User: The target is the phage gp6-like head-tail connector protein.

Target sequence: MNEIIQDLLIDIPKASPNKLELLIKRAINQINNYLNKNFSESDSIKNFKYAIEQIVLDTYLYQQSKQYKDGIVRITEGERSIEYKSTSSTGRVIFTDEVKAMLPTPYVRLMG

Starting binder: SLRRIRNRRIIRREVRKAYRAIKKSKSIDEFFKNEDRFLRKLAKEGLIKSEKELFDLQTLTGDTWLEDISLEEFEREVLRILGL

Modelled complex:
Amino acid sequence: MNEIIQDLLIDIPKASPNKLELLIKRAINQINNYLNKNFSESDSIKNFKYAIEQIVLDTYLYQQSKQYKDGIVRITEGERSIEYKSTSSTGRVIFTDEVKAMLPTPYVRLMG
Amino acid sequence: SLRRIRNRRIIRREVRKAYRAIKKSKSIDEFFKNEDRFLRKLAKEGLIKSEKELFDLQTLTGDTWLEDISLEEFEREVLRILGL
Repeated sequence: MNEIIQDLLIDIPKASPNKLELLIKRAINQINNYLNKNFSESDSIKNFKYAIEQIVLDTYLYQQSKQYKDGIVRITEGERSIEYKSTSSTGRVIFTDEVKAMLPTPYVRLMG
Repeated sequence: SLRRIRNRRIIRREVRKAYRAIKKSKSIDEFFKNEDRFLRKLAKEGLIKSEKELFDLQTLTGDTWLEDISLEEFEREVLRILGL
């Protein structure tokens, strides 16, 4: 945890460590959900450090961007309502194809 | 419409409840549980209409936990994000 925070503070030195910890945990949740396997926090950091850092950096910089703060977004009206299937650990982050390329092929669910 | 009035009443009640729970959260795990309860309730009521709205709400709840965001500002932002 602390090593990732220190790495991120090099690139975004004004970020709050508490904000970075929140985003790191959201990133770990996203990666575990994508891979269909529950890695511990320590195993996630060990195995996916750079992917976690990239997700956090992308998400933080987007949230700080003038485009986001001014509400300049593409309108993607897919559904009238969203089914929220979140567990207590799911959060939204910027999760790009470039980051997916840093990760292994998702695990297949047993008896799928 | 009656649906709009009902939605704003639901939001007013849920926003106050969520704000108190989020501000009292003493760990990230407790925060996630309180955030999840709030977002699940809004989704169940059909109030969250897009992935962007969900992203914006989770940005707001996280910021509310970590920063000095007032109840009034939190309620105003929830309404703005949901288009109400």

Advisor: All structures and outcomes here are computed predictions, and none has been confirmed by experiment.

User: Binder Phe31 rests on target Leu22, Asp36 touches target Ser88, and Gly62 grazes target Leu22 and Arg26. Hypothetically, would Phe31Met/Asp36Asn/Gly62Ala make binding worse or better?

Advisor: Neither, by prediction, so the starting design remains the running best. Met31 and Ala62 pack against target Leu22, and Asn36 hydrogen-bonds to target Tyr84. Small losses elsewhere may offset those gains.

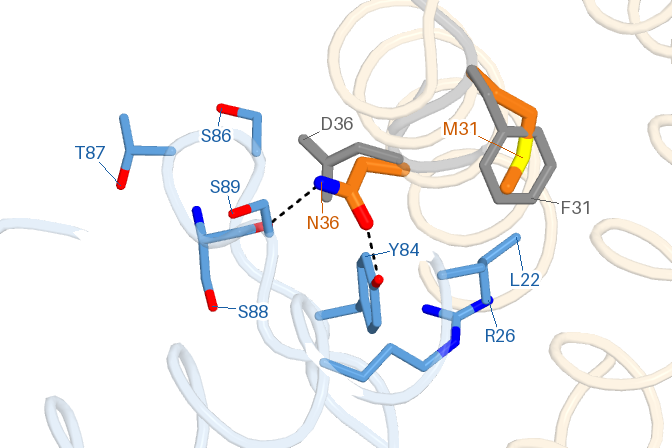
Asp36Asn and Phe31Met near target Leu22, Tyr84 and Ser88, with old side chains gray, new ones orange and target residues blue. Each close-up shows one of several predicted models, with close polar atoms joined by dashes; the text counts only contacts that most of the models share.

User: Binder Glu51 forms a salt bridge with target Arg92, and Asp56 hydrogen-bonds to target Tyr68. Is Glu51Pro/Asp56Glu expected to increase affinity?

Advisor: No, a large decrease is expected. Both interactions disappear, though Glu56 still touches target Tyr68. Proline may also disturb the binder's third helix.

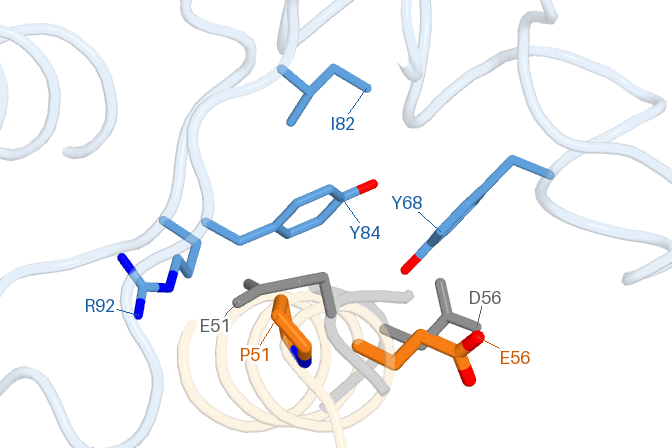
Glu51Pro and Asp56Glu with target Tyr68 and Arg92.

User: Binder Ile28 lies against target Glu21, Leu22 and Lys25, Ser50 has no stable contact, and Thr59 hydrogen-bonds to target Gln63. Is Ile28Pro/Ser50Asn/Thr59Lys predicted to strengthen or weaken binding?

Advisor: It is predicted to weaken it. Pro28 reaches only target Lys25, while Lys59 loses the hydrogen bond and sits near target Lys19. Reduced packing and charge repulsion could both contribute.

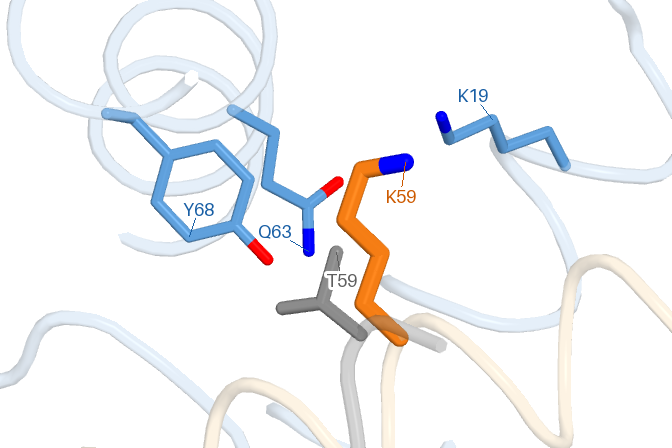
Thr59Lys with target Lys19, Gln63 and Tyr68.

User: Binder Ala43 has no regular partner, while Phe55 nestles among target Thr59, Tyr62, Gln63, Tyr68, Arg92, Val93 and Ile94. Should I expect Ala43Val/Phe55Trp to leave binding intact or change it?

Advisor: Expect a change, much for the worse. Val43 reaches target Ile82 and Trp55 keeps the same neighbours, but binder Ile28, Asp56 and Thr59 lose packing. The larger ring may crowd the interface.

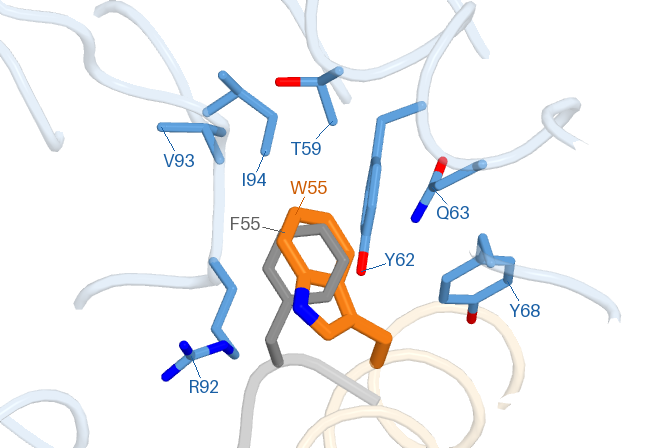
Phe55Trp among target Tyr62, Tyr68, Arg92 and Ile94.

User: Binder Lys49 makes no lasting contact, and Thr59 touches target Gln63 and Tyr68. Does Lys49Leu/Thr59Glu improve predicted binding?

Advisor: No, it makes predicted binding far worse. Glu59 pairs with target Lys19, but its old contacts vanish and the binder shifts. With either charge introduced here faring badly, small, neutral threonine seems the better fit.

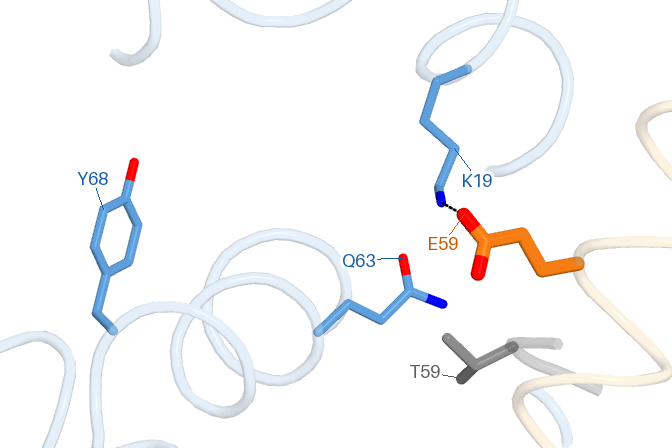
Thr59Glu with target Lys19, Gln63 and Tyr68.

User: Binder Ala43 lacks a partner, and Lys52 touches target Val73. Hypothetically, would Ala43Tyr/Lys52Trp make binding worse or better?

Advisor: Better, by prediction, and this variant becomes the running best. Tyr43 packs against target Tyr84, and Trp52 against target Tyr62. The added aromatic packing plausibly outweighs losing binder Glu51's salt bridge, though neither mutation can claim the credit alone.

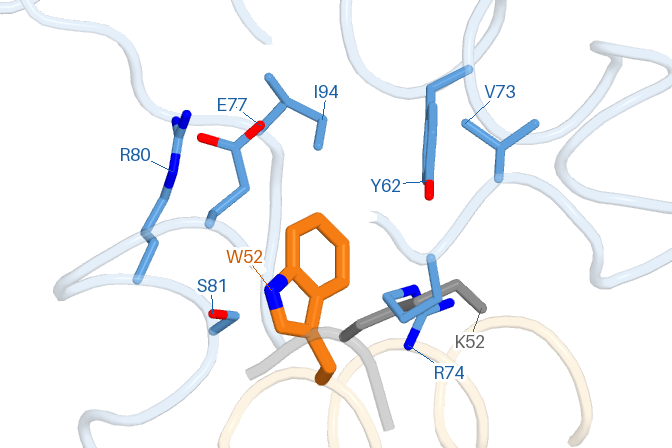
Lys52Trp with target Tyr62, Val73 and Arg74.

User: Binder Phe55 occupies the pocket around target Tyr62 and Ile94, and Leu79 has no stable contact. Is Phe55Met/Leu79Phe expected to increase affinity?

Advisor: No, a decrease is expected. Met55 keeps target Tyr62, Arg92, Val93 and Ile94 but loses Thr59, Gln63 and Tyr68. Binder Asp56 gains a hydrogen bond to target Tyr62. Either the reduced packing or Phe79 could be responsible.

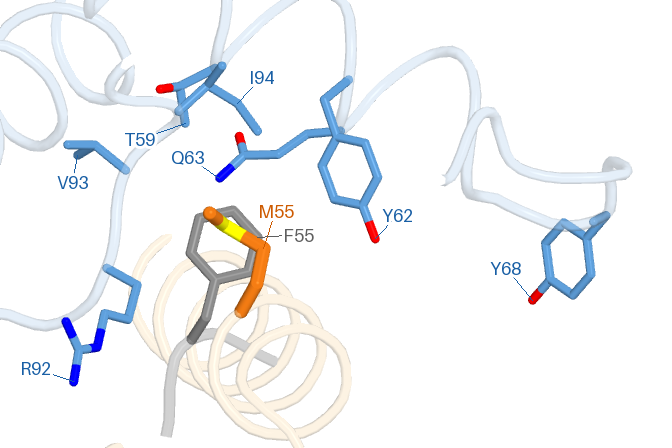
Phe55Met with target Tyr62, Gln63, Tyr68 and Ile94.

User: Binder Ile28 covers target Leu22, Leu54 leans on target Arg92, and Phe55 fills its pocket. Is Ile28Arg/Leu54Phe/Phe55Glu predicted to strengthen or weaken binding?

Advisor: It is predicted to weaken it greatly, and no reliable bound arrangement emerges. Placing charges at two hydrophobic contact sites is a plausible cause, since burying a charge means stripping away its water.

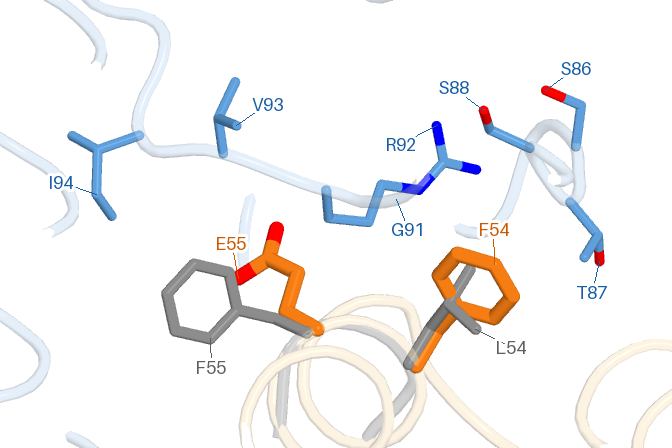
Phe55Glu and Leu54Phe, laid onto the earlier design's pose, near target Arg92, Val93 and Ile94.

User: Binder Trp52 rests on target Tyr62, and Trp65 has no regular partner. Should I expect Trp52Lys/Trp65Phe to leave binding intact or change it?

Advisor: Expect it to stay about intact, so the running best stands. Lys52 returns to target Val73, and binder Asp29 and Glu51 form salt bridges with target Lys25 and Arg92, respectively. These may compensate, and Trp52 appears replaceable here.

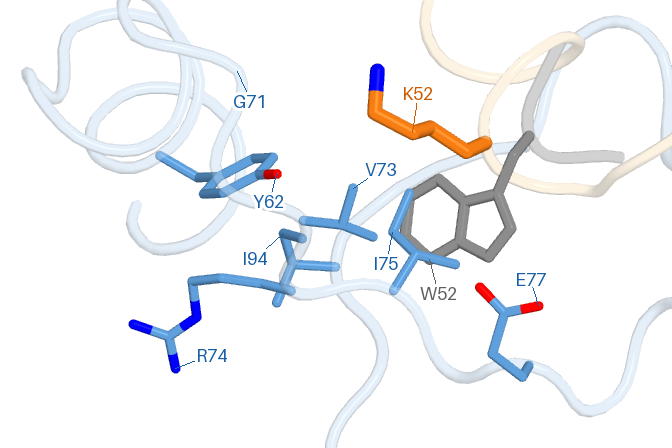
Trp52Lys with target Tyr62 and Val73.

User: Binder Ile28 touches target Glu21, Leu22 and Lys25, Asp36 now lacks a stable contact, and Tyr43 meets target Tyr84. Does Ile28Leu/Asp36Ile/Tyr43Phe improve predicted binding?

Advisor: No, predicted binding is far worse. Leu28 keeps the same partners and Ile36 touches target Ser89, but Phe43 loses target Tyr84. The tyrosine hydroxyl may help position the ring, although this variant doesn't isolate it.

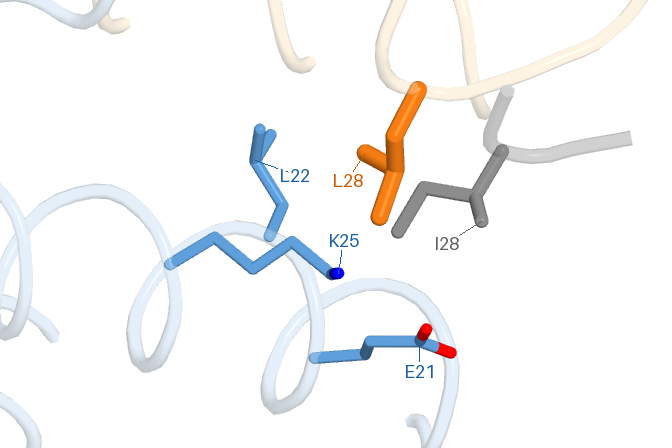
Ile28Leu with target Glu21, Leu22 and Lys25.

User: Binder Ile11 makes no lasting contact, and Phe55 spans the pocket from target Tyr68 to Ile94. Hypothetically, would Ile11Val/Phe55Met make binding worse or better?

Advisor: Worse, by prediction. Met55 again gives up target Thr59, Gln63 and Tyr68, while binder Asp56 bonds to target Tyr62. That trade may be unfavorable in this setting, though Val11 could also matter.

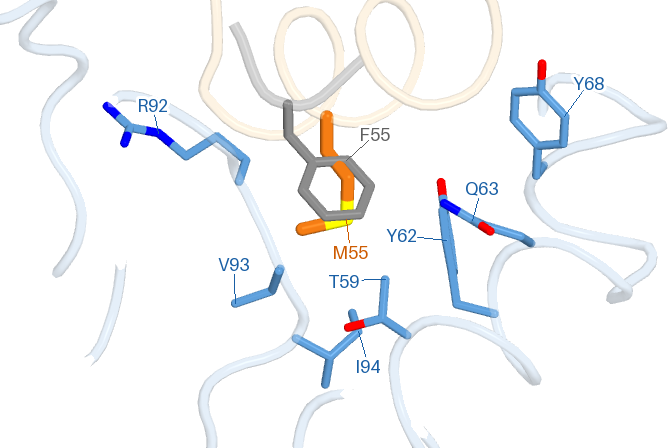
Phe55Met with target Thr59, Tyr62, Gln63 and Tyr68.

User: Binder Tyr43 and Trp52 touch target Tyr84 and Tyr62, respectively, and Glu72 has no stable contact. Is Tyr43Ala/Trp52Lys/Glu72Lys expected to increase affinity?

Advisor: No, a large decrease is expected. Ala43 still touches target Tyr84, and Lys52 moves to target Gly71. Since losing Trp52 was tolerated earlier, suspicion falls on removing Tyr43's ring or reversing the charge at binder position 72.

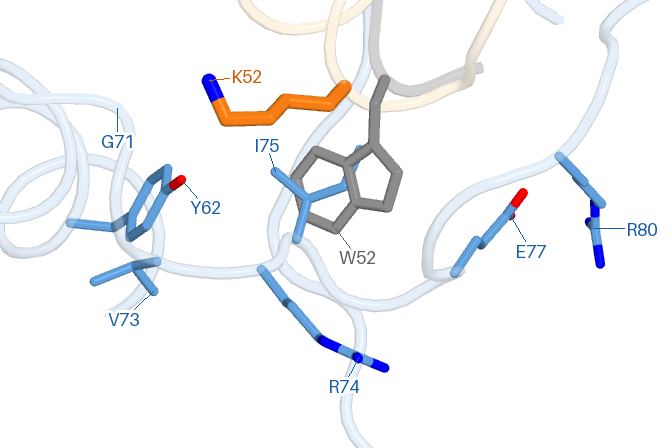
Trp52Lys with target Tyr62, Gly71 and Val73.

User: Binder Glu35 forms a salt bridge with target Arg26, Ile48 lacks a partner, and Phe55 sits in its pocket. Is Glu35Asp/Ile48Leu/Phe55Tyr predicted to strengthen or weaken binding?

Advisor: It is predicted to weaken it sharply. The binder shifts, Asp35 loses the bridge, and Tyr55 retains only target Arg92. Aspartate may be too short, and the pocket may not accommodate an extra hydroxyl.

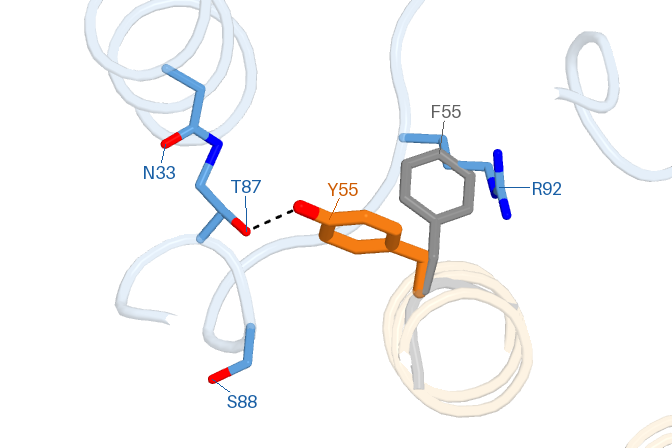
Phe55Tyr, with the old binder laid onto the new pose, near target Asn33 and Arg92.

User: Binder Phe31 touches target Leu22, Phe55 holds the pocket beside target Tyr62, and Thr64 has no regular partner. Should I expect Phe31Leu/Phe55Met/Thr64Ala to leave binding intact or change it?

Advisor: Expect a change for the better, making this the running best. Leu31 keeps target Leu22, and Met55 makes its familiar, narrower set of contacts. Binder Phe32 gains target Thr90, while Asp36 and Asp56 hydrogen-bond to target Tyr84 and Tyr62, respectively. Met55 accompanied losses before, so the benefit probably depends on Leu31, Ala64 or the combination.

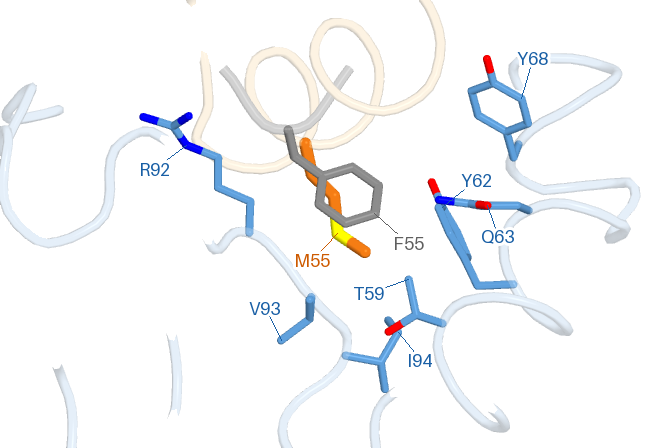
Phe55Met with target Tyr62, Arg92, Val93 and Ile94.

User: Binder Leu31 rests on target Leu22, and Arg80 hydrogen-bonds to the backbone of target Tyr68. Does Leu31Phe/Arg80His improve predicted binding?

Advisor: No, predicted binding becomes far worse. Both contacts survive, but binder Gln58 loses packing on target Arg26 and Thr90 and a hydrogen bond to that arginine. Leucine may suit the Met55 design better, though His80 could equally be the cause.

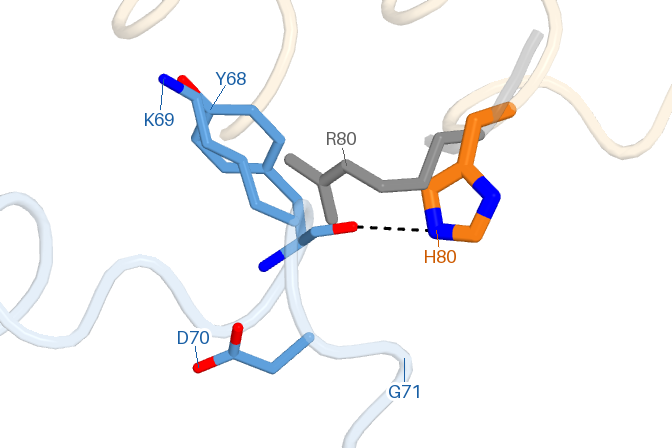
Arg80His with target Tyr68, Lys69 and Gly71.

User: Binder Leu39 touches target Tyr84, while Asp56 hydrogen-bonds to target Tyr62, touches Tyr68 and forms a salt bridge with Arg74. Hypothetically, would Leu39Tyr/Asp56Pro make binding worse or better?

Advisor: Much worse, by prediction. The binder shifts, Tyr39 meets target Arg92, and Pro56 only brushes target Tyr68. Binder Asp36 also loses its bonds to target Tyr84. Proline cannot replace aspartate's polar interactions and probably strains the helix.

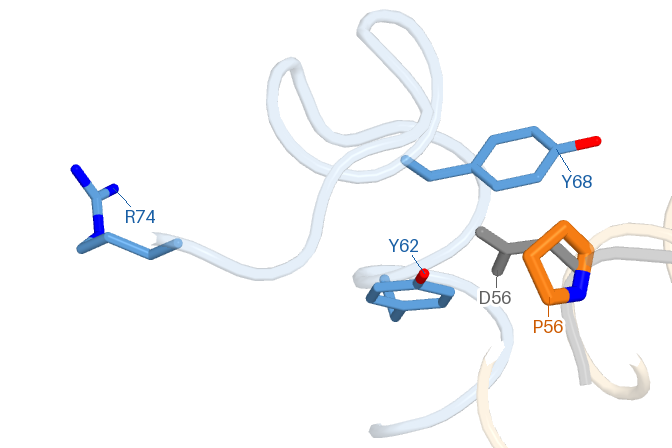
Asp56Pro with target Tyr62, Tyr68 and Arg74.

User: Binder Lys49 grazes target Gly78, Glu79 and Ile82, and Glu53 has no stable contact. Is Lys49Arg/Glu53Gln expected to increase affinity?

Advisor: Yes, an increase is expected, and this becomes the running best. Arg49 still only skims the target, but Gln53 packs against target Val73 and binder Ser50 hydrogen-bonds to the backbone of target Arg74. A neutral side chain may settle more easily against this loop.

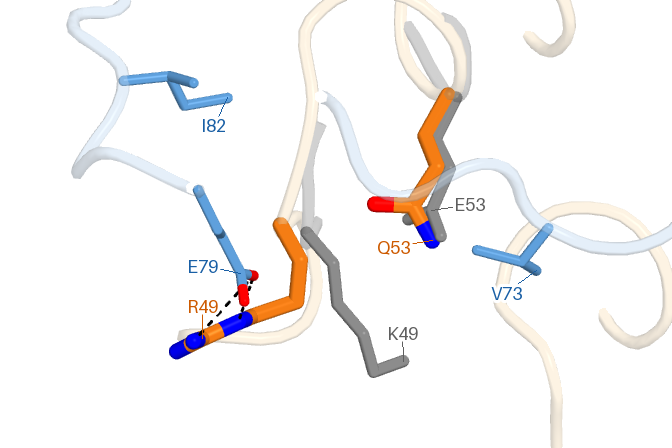
Lys49Arg and Glu53Gln with target Val73, Glu79 and Ile82.

User: Which design is best overall, and what does this target want?

Advisor: The best carries Phe31Leu/Ala43Tyr/Lys49Arg/Lys52Trp/Glu53Gln/Phe55Met/Thr64Ala. It is predicted to bind far better than the start, with a confidently modelled interface.

Final binder: SLRRIRNRRIIRREVRKAYRAIKKSKSIDELFKNEDRFLRKLYKEGLIRSEWQLMDLQTLTGDAWLEDISLEEFEREVLRILGL

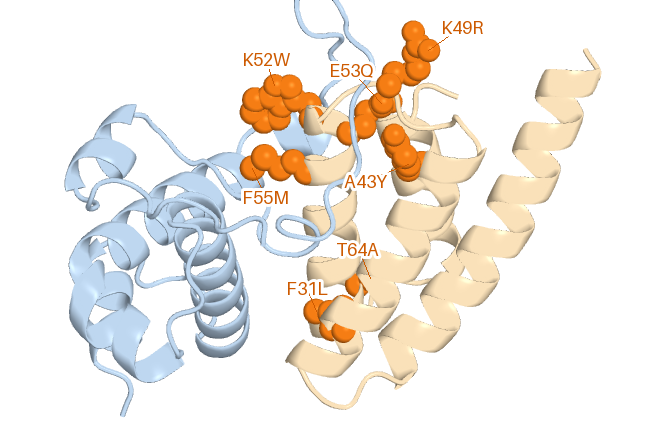
The final complex, with the target pale blue, the binder pale orange and side chains that differ from the start as orange spheres.

The predictions favor an interface carried by the binder's second and third helices. Hydrophobic Ile28, Leu31, Phe32 and Leu66 cover target Leu22, and Leu39, Tyr43 and Leu54 pack around target Tyr84. Binder position 55 suits phenylalanine or, alongside Leu31 and Ala64, methionine against target Tyr62, Val93 and Ile94. Neighbouring Trp52 adds packing but seems less essential.

They also favor well-matched polar partners: binder Glu35 for target Arg26, Asp56 for target Tyr62 and Arg74, Gln58 for target Arg26 and the Arg92 backbone, Thr59 for target Gln63, and Asp63 for target Lys19.

On the binder, they argue against proline in the contact helices, charges at positions 28, 55 or 59, tryptophan or tyrosine at 55, and giving up Tyr43. Every variant combines mutations, so each of these preferences is an inference.